The binder covers a surface of an Asgard group ACT domain-containing protein where two stretches of strand offer backbone hydrogen bonds, flanked by hydrophobic side chains and charged residues. The target sequence may be a single domain of that protein.

Target: MMPSSNRLRAFSQGEVNMPTSYEGATAGRVLVFDDSDSVRFPKAFKTAMGTKKGLMVLVHKDRLIKVFPLDTDEVSFLSLEIGKLTNNFLTMLSGIFKKSGLVDLLFSTGVCLRGTKCFYECYFSPKQLTVGMDELRRLLRELEGVKNVVIEPVPA

Starting design, a 78-residue minibinder: RRYFEIGVDMDSEELGRAEYIDKDGDELIAELSRKTDPLTGEVWYHLAIYNDRRNQEFHFDFEEEEQAYQIYYFFVNN

Predicted starting complex, target first:
């Protein structure tokens, strides 16, 4: 009964003519975005989550929210400021992730500004780490082109 | 990884796709696309690089097409 992909569109619109024996493929709800910082999720969405917690990531440029089911409370946010994005950056970053035990990222994204300045961000469960957080910061700061490393817990 | 997405569905046009081997021997897929916000008409460029073997994704957005292609070829031709 899971969605067949890793996406679910919350703005699906459905008209219901009171089917008694049908199992619907979709459920629709009109959401109202007022001045409050809360939005009511429909029951079907909460059921599909299957967990009591989720990591919510607002992706500003895409005007979208991603919600990842969580079975743990702990999520860390990592941000790299990259002054010069080199063509071996991903290879070196992947090597550091492998060395550090980071095999499963919840989400990652980046943005490149004019010139070659970029920011790379990701979210991960710190329980994966096989090195200390200070060692991870040190390894990341040694990447060619990286000017700054921020690693912080994601607030509840 | 499974997740749920809420928001505007951006128009996407594929500009390029390549499979390549990185310096560690991993097979990677790079996808370059033009994104258009259907509500505002804003255009930007998205590079996604996937390492399915390691379950890793790297995503970058660019304001300028030329920069997006330059970075795309930096990765693909490495």
């Amino acid at each position: 009964m899971m969605p067949s992909s890793n996406r679910l569109r919350a703005f699906s619109q459905g008209e219901v003519n009171m089917p008694t024996s049908y199992e619907g493929a979709t459920a629709g709800r009109v959401l109202v975005f007022d001045d409050s910082d809360s939005v009511r999720f429909p029951k079907a969405f909460k059921t599909a989550m299957g967990t009591k917690k989720g990591l919510m990531v607002l992706v500003h440029k895409d005007r979208l929210i991603k919600v990842f089911p969580l079975d743990t409370d702990e999520v860390s946010f990592l941000s790299l400021e990259i002054g010069k994005l080199t063509n071996n950056f991903l290879t070196m970053l992947s090597g550091i992730f492998k060395k550090s035990g980071l095999v499963d990222l919840l989400f990652s994204t980046g943005v490149c500004l004019r010139g070659t300045k970029c920011f790379y961000e990701c979210y991960f469960s710190p329980k994966q780490l096989t090195v200390g957080m200070d060692e991870l910061r040190r390894l990341l700061r040694e990447l060619e082109g990286v000017k700054n490393v921020v690693i912080e817990p994601v607030p509840a | 990884r499974r997740y749920f997405e809420i928001g505007v569905d951006m128009d996407s046009e594929e500009l390029g796709r390549a499979e390549y081997i990185d310096k560690d021997g991993d097979e990677l897929i790079a996808e370059l696309s033009r994104k258009t916000d259907p509500l505002t008409g804003e255009v930007w460029y998205h590079l996604a690089i996937y390492n399915d073997r390691r379950n890793q994704e790297f995503h970058f957005d660019f304001e300028e097409e030329e920069q997006a292609y330059q970075i795309y070829y930096f990765f693909v031709n490495n």

At the start, binder strand 1 pairs with the target around I65 and V67, while strand 5 pairs with target G110 and C112. Binder helix 1 lies against target L85, N87 and L90. All structures are computed, and every effect on binding is a model's judgment of the interface rather than a measurement. Each variant mutates the reference, meaning the best design so far, and is compared with it.

Problem: What follows from Y3H in the binder's opening loop and N55D in strand 5?

Solution: Predicted binding is about unchanged, so neither is kept. Histidine preserves tyrosine's hydrogen bond to target K66 and its packing on K66 and F68. D55 loses the hydrogen bond to target D104, as might be expected of two acids.

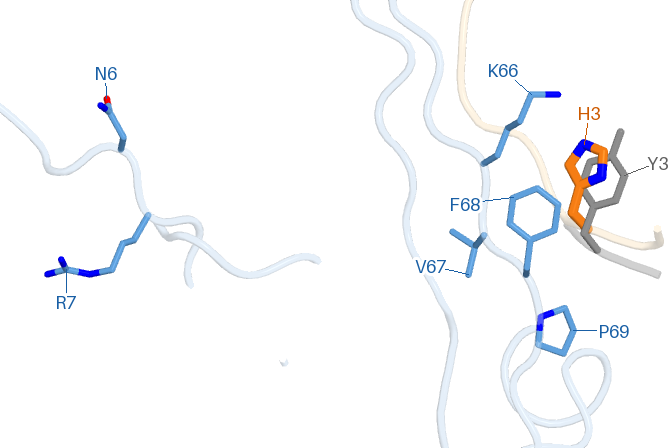
Y3H near target K66 and F68, with the old side chain gray, the new one orange and target residues blue. These views use one predicted model apiece and draw its polar contacts as dashes; the text goes by what most predictions agree on, which may be fewer bonds.

Problem: How does the binder fare with I6K in strand 1 and E64R in a loop?

Solution: It is less likely to bind, by the model, and both are dropped. I6 rested against target F41, whereas E64 only grazed target R114. The variant cannot be placed reliably. A charge on a hydrophobic patch is a plausible cause, though arginine near R114 could also contribute.

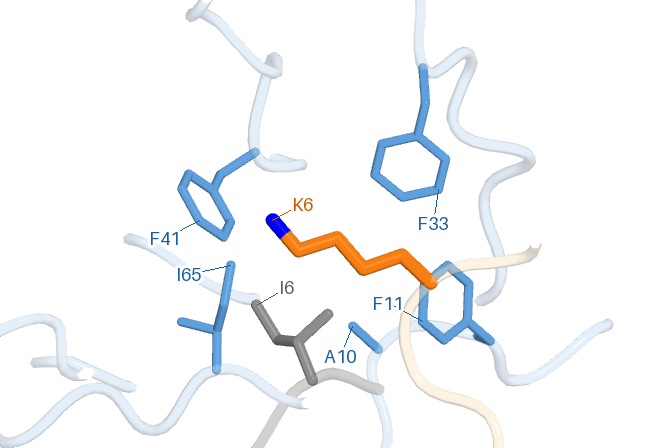
I6K, laid onto the earlier pose, near target F11, F41 and I65.

Problem: What do the loop mutations R1A and T40M do?

Solution: They are computed to be roughly neutral and are not kept. Alanine gives up arginine's salt bridge to target D104 and its packing on F68 and L106, suggesting these are dispensable. Position 40 still only brushes target R63.

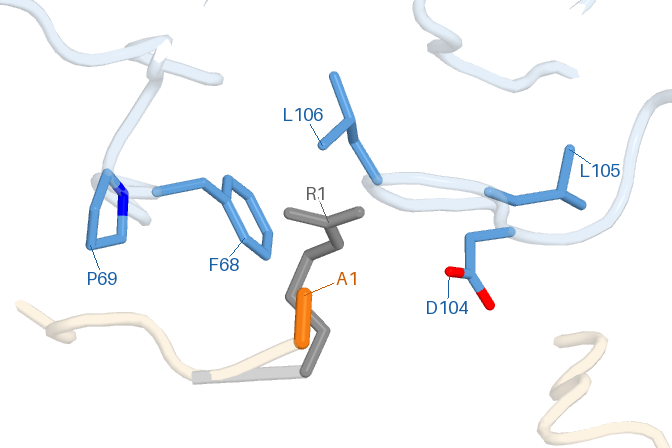
R1A beside target F68, D104 and L106.

Problem: What if R1V and Y3T in the opening loop accompany I6W in strand 1?

Solution: Predicted binding holds level, and the reference stays. V1 has no lasting contact, and T3 keeps target F68 but loses K66. W6 retains the backbone bond to target I65 and packs against both F41 and I65, so this site seems to have room for a larger hydrophobic group.

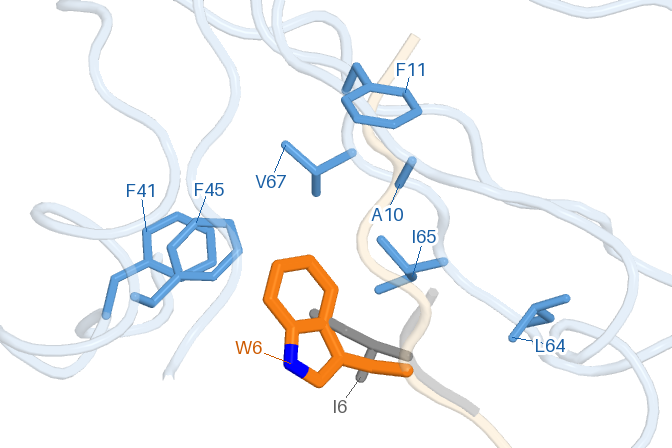
I6W among target F11, F41 and I65.

Problem: What comes of G7D in strand 1, with D9E and N78L in loop regions?

Solution: The variant is about as likely to bind, by the model, and is set aside. None of the new side chains holds a contact. The binder shifts, gaining salt bridges from D22, D24 and D26 to target K98 while losing I6's packing on target F41 and some hydrogen bonds. These changes may offset each other.

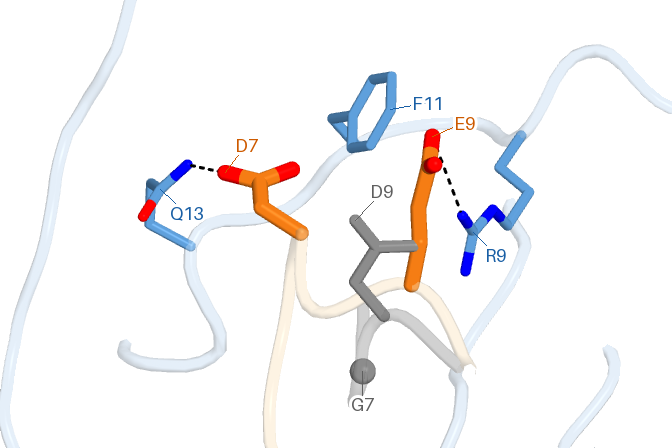
G7D and D9E near target R9, F11 and Q13, with the old binder laid onto the new pose.

Problem: How do F4V in strand 1 and I49F in strand 4 affect the design?

Solution: It is a comparable predicted binder, so neither is adopted. The smaller valine loses target A48 and P69 but keeps F45, M49 and the backbone bond to V67, which may be enough. F49 meets target L90 as isoleucine did.

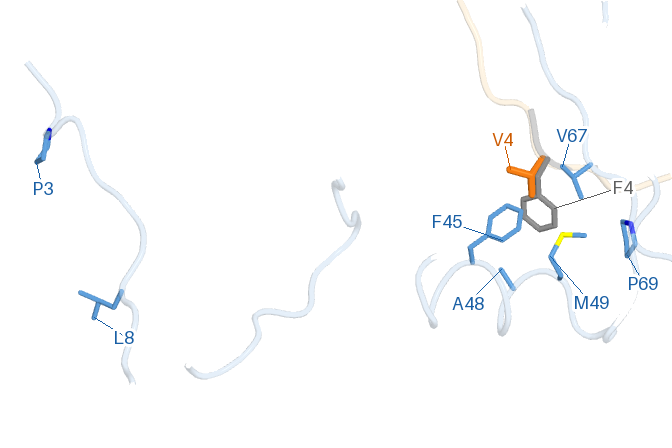
F4V facing target F45, A48, M49 and V67.

Problem: What happens with R1M and K23A in loops, plus D22E in strand 2?

Solution: Predicted binding changes little, and the reference stands. Methionine keeps arginine's packing on target F68 and L106 without the salt bridge. The longer E22 hydrogen-bonds to target T91, while A23 gives up only glancing contacts.

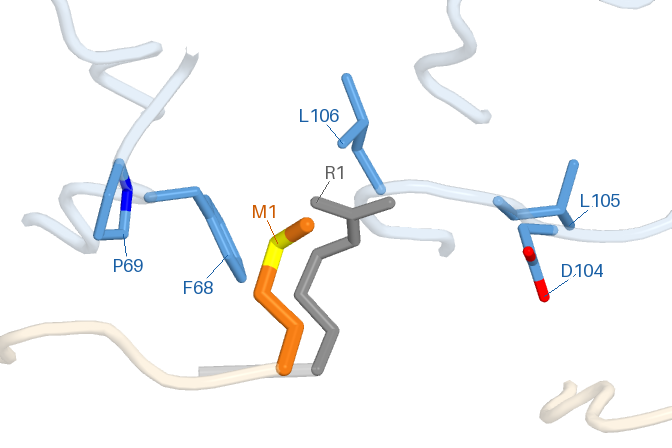
R1M alongside target F68, D104 and L106.

Problem: What is the effect of R54E in a loop and F58M in strand 5?

Solution: The pair is computed to be about neutral and is not retained. E54 removes a positive charge near target K98 but makes no steady contact. Methionine abandons phenylalanine's packing on target L90, L93 and Y120. The binder shifts and its F60 reaches target L85, perhaps compensating.

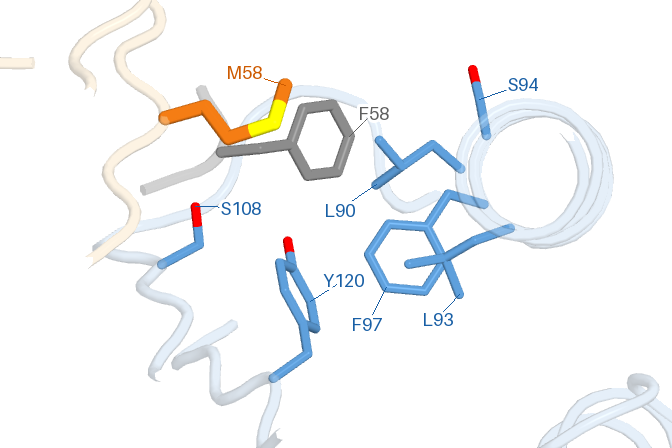
F58M near target L90, L93, S108 and Y120.

Problem: How do F58I and F60Y in strand 5 fare with Q67H in helix 1?

Solution: They are predicted to boost binding, and all enter the reference. The pose shifts, with I58 only skimming target S108 and Y60 trading target L90 and C112 for L85 while keeping G110. Glutamine bonded to the target backbone at L113 and G115; H67 instead bonds to that of L85 and packs on K84 and C112. Binder H59 gains backbone pairing with target S108. The new seating may suit this face better, but no single mutation can be credited.

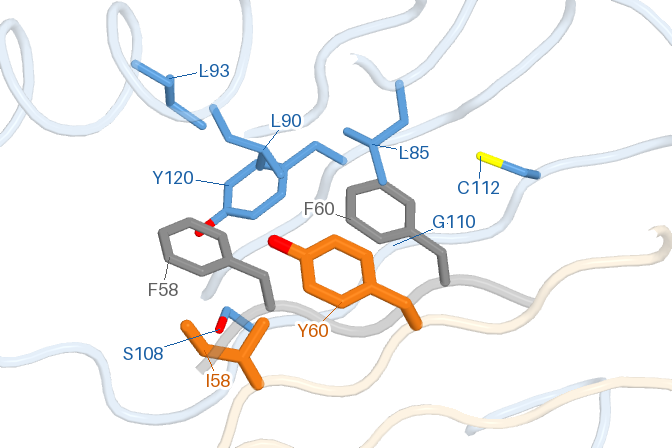
F60Y and F58I with target L85, L90, S108 and G110.

Problem: What results from F4Y in strand 1, M10E in a loop and Q56I in strand 5?

Solution: This is a poorer predicted binder and is discarded. Its placement is uncertain, so the reasons are conjecture. Y4 could push a hydroxyl against target F45, A48 and M49. E10 puts an acid where methionine touched target D62, and I56 cannot make glutamine's hydrogen bond to the backbone of target V103.

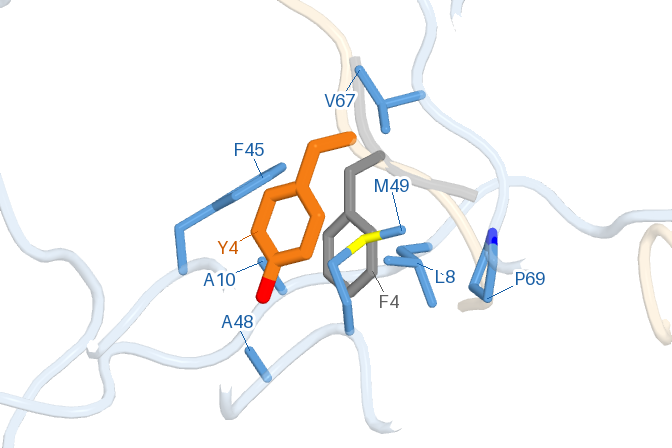
F4Y beside target F45, A48 and M49.

Problem: What do I58L in strand 5 and I71S in helix 1 bring?

Solution: They are predicted to diminish binding and are dropped. No dependable pose emerges. I58 hardly met the target, whereas I71 packed against target L85, T86 and L90. Small, polar serine probably covers that patch poorly, although L58 may share the blame.

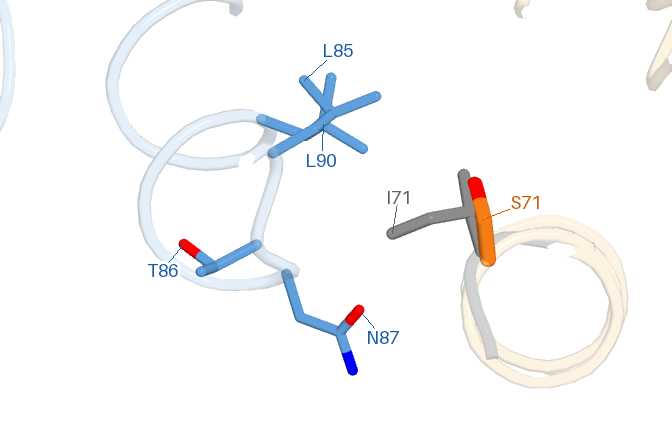
I71S, laid onto the earlier pose, near target L85, T86 and L90.

Problem: How does the design respond to Y3W in the opening loop, H46K in strand 4 and H67I in helix 1?

Solution: The set is computed to be unfavorable, and the reference stays. K46 gains a salt bridge to target D62, but W3 loses the hydrogen bond to target K66 while still packing there. I67 loses all of histidine's steady contacts, including the bond to target L85, which a hydrocarbon side chain cannot make.

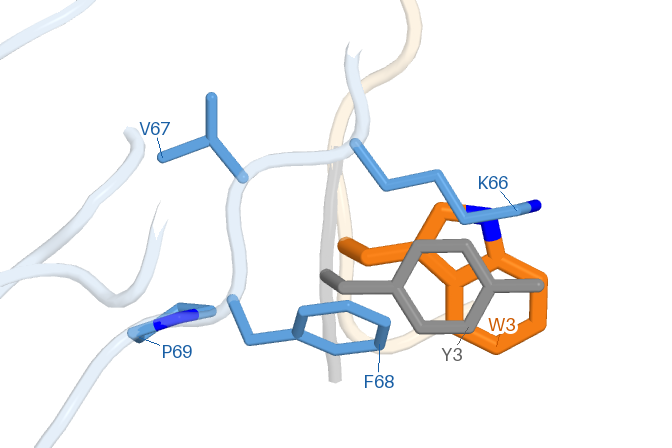
Y3W against target K66 and F68.

Problem: What about Y3M and H67Y at two of those positions?

Solution: The variant is far less likely to bind, by the model, and is discarded. It has no reliable placement. Methionine lacks tyrosine's hydroxyl for target K66, and Y67 may be too long for histidine's site by target K84, L85 and C112. Their effects cannot be separated.

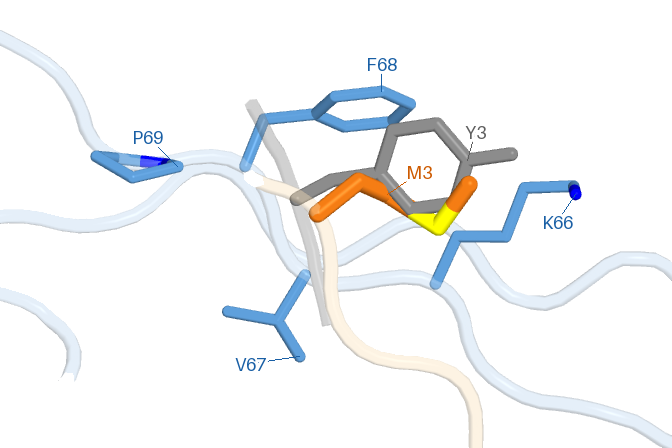
Y3M near target K66 and F68.

Problem: What follows from R2N in the opening loop and H59P in strand 5?

Solution: This is a much better predicted binder and becomes the reference. Position 2 still only grazes target F68 and P69. Proline, lacking a backbone NH, loses the pairing with target S108, but keeps the bonds to T109 and G110 and packs on T109 as well as F107. Binder R54 and E63 gain salt bridges to target D104 and K61, respectively. Proline's rigidity may set the strand in a useful shape, though it was not tested alone.

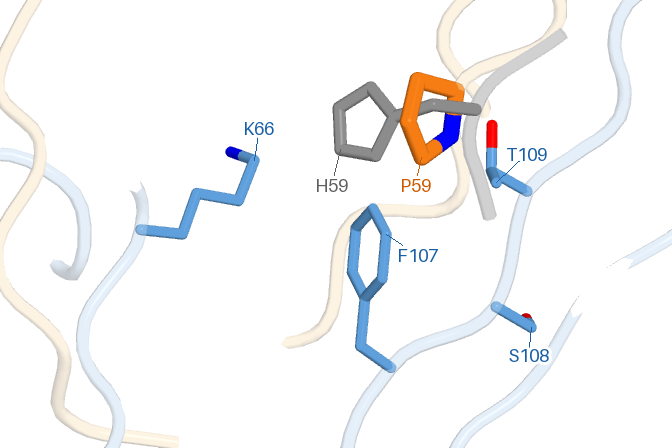
H59P beside target F107, S108 and T109.

Problem: What does Y3H do now, paired with W44F in strand 4?

Solution: The pair is predicted to boost binding and is carried forward. H3 keeps the packing on target K66 and F68 and restores a hydrogen bond to K66 that tyrosine lacked in the current reference. F44 touches target D62 in addition to K61. Y3H earlier appeared in a neutral variant, so the gain may depend on F44 or the altered background.

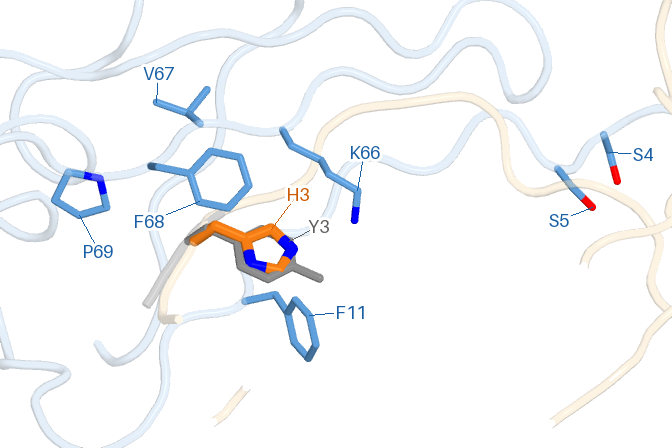
Y3H next to target K66, V67 and F68.

Problem: How do E31V in strand 3 and Q70E in helix 1 fare?

Solution: They are computed to be roughly neutral and are left out. Position 31 holds no contact either way. E70 turns a faint contact into a salt bridge with target K84, while binder R1 loses its hold on target D104, L105 and L106.

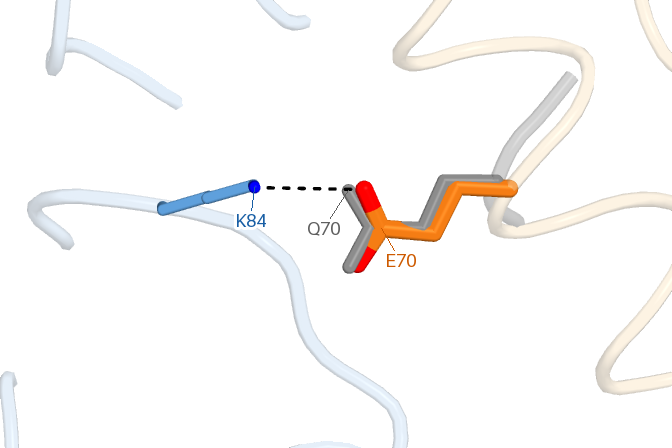
Q70E near target K84.

Problem: What do the loop mutations H3F and E63P do?

Solution: They are predicted to diminish binding sharply, so neither is kept. F3 still packs on target K66 and F68, but its ring cannot supply histidine's hydrogen bond. P63 loses glutamate's salt bridge to target K61 and its bonds to the backbone at C112 and R114. The binder shifts and further salt bridges break, suggesting that E63 helps hold it in place.

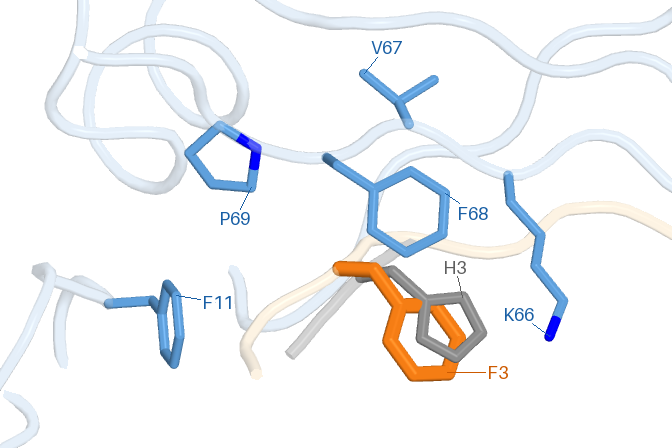
H3F by target K66 and F68.

Problem: What comes of E63M in that loop and I71L in helix 1?

Solution: The result is a far poorer predicted binder, and the reference stays. M63 keeps the backbone pairing with target C112 and packs on L113 and R114, yet loses the K61 salt bridge and the hydrogen bond to R114's backbone. L71 keeps target T86 and L90 and adds N87. Both replacements of E63 lose these polar links, which points to its carboxylate, although neither was made alone.

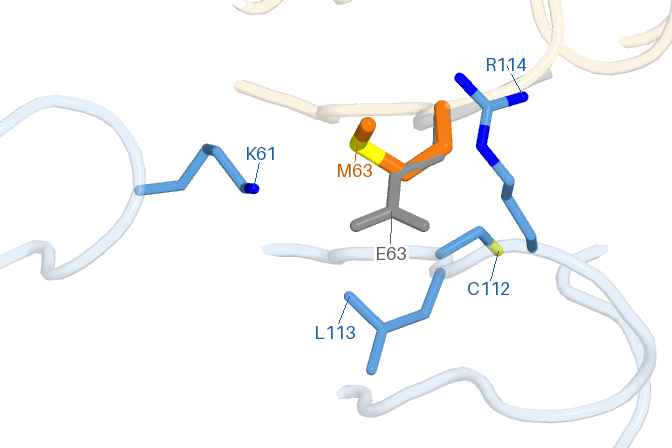
E63M among target K61, C112, L113 and R114.

Problem: What happens with D9E in a loop, plus N55D and D61A in strand 5?

Solution: Predicted binding is about the same, and none is adopted. E9 loses the salt bridge to target R7, and position 55 remains unengaged. A61 removes a negative charge near target D62 while keeping its packing and its backbone bonds to target G110 and C112. The backbone seems to matter more here than the charge.

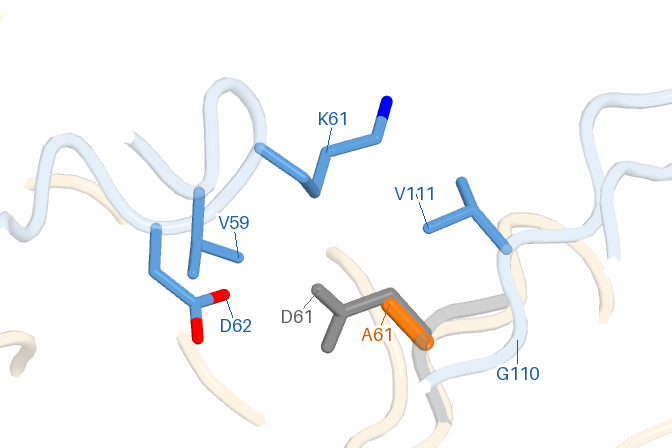
D61A near target K61, D62, G110 and V111.

The best design overall carries R2N, Y3H, W44F, F58I, H59P, F60Y and Q67H. It is a far better predicted binder than the start, with a confidently modelled interface.

Final design: RNHFEIGVDMDSEELGRAEYIDKDGDELIAELSRKTDPLTGEVFYHLAIYNDRRNQEIPYDFEEEEHAYQIYYFFVNN

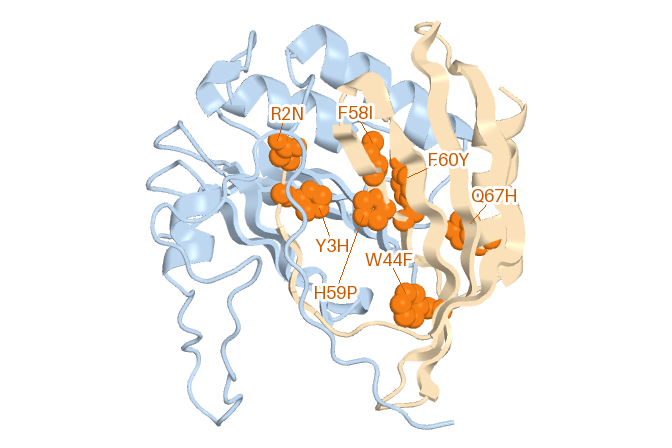
The final complex, with the target pale blue, the binder pale orange and side chains that differ from the start as orange spheres.

The predictions favor a binder that pairs with the target backbone in two places, using positions 4 to 8 along target R63 to V67 and positions 59 to 63 along target T109 to C112. Binder positions 4 and 6 suit hydrophobic side chains of varied size, facing target F45, M49 and F41. Position 71 appears to suit isoleucine against target T86 and L90.

Although these preferences come from combined mutations, the model favors proline at binder position 59, tyrosine at 60, histidine at 3 and phenylalanine at 44. It also favors glutamate at 63, linking to target K61 and R114, and histidine at 67, bonding to target L85. Binder positions 1, 9 and 55 look tolerant, and an extra salt bridge does not ensure a predicted gain. The changes to avoid, by the model, are polar or charged groups on the hydrophobic patches and the loss of E63 or H67.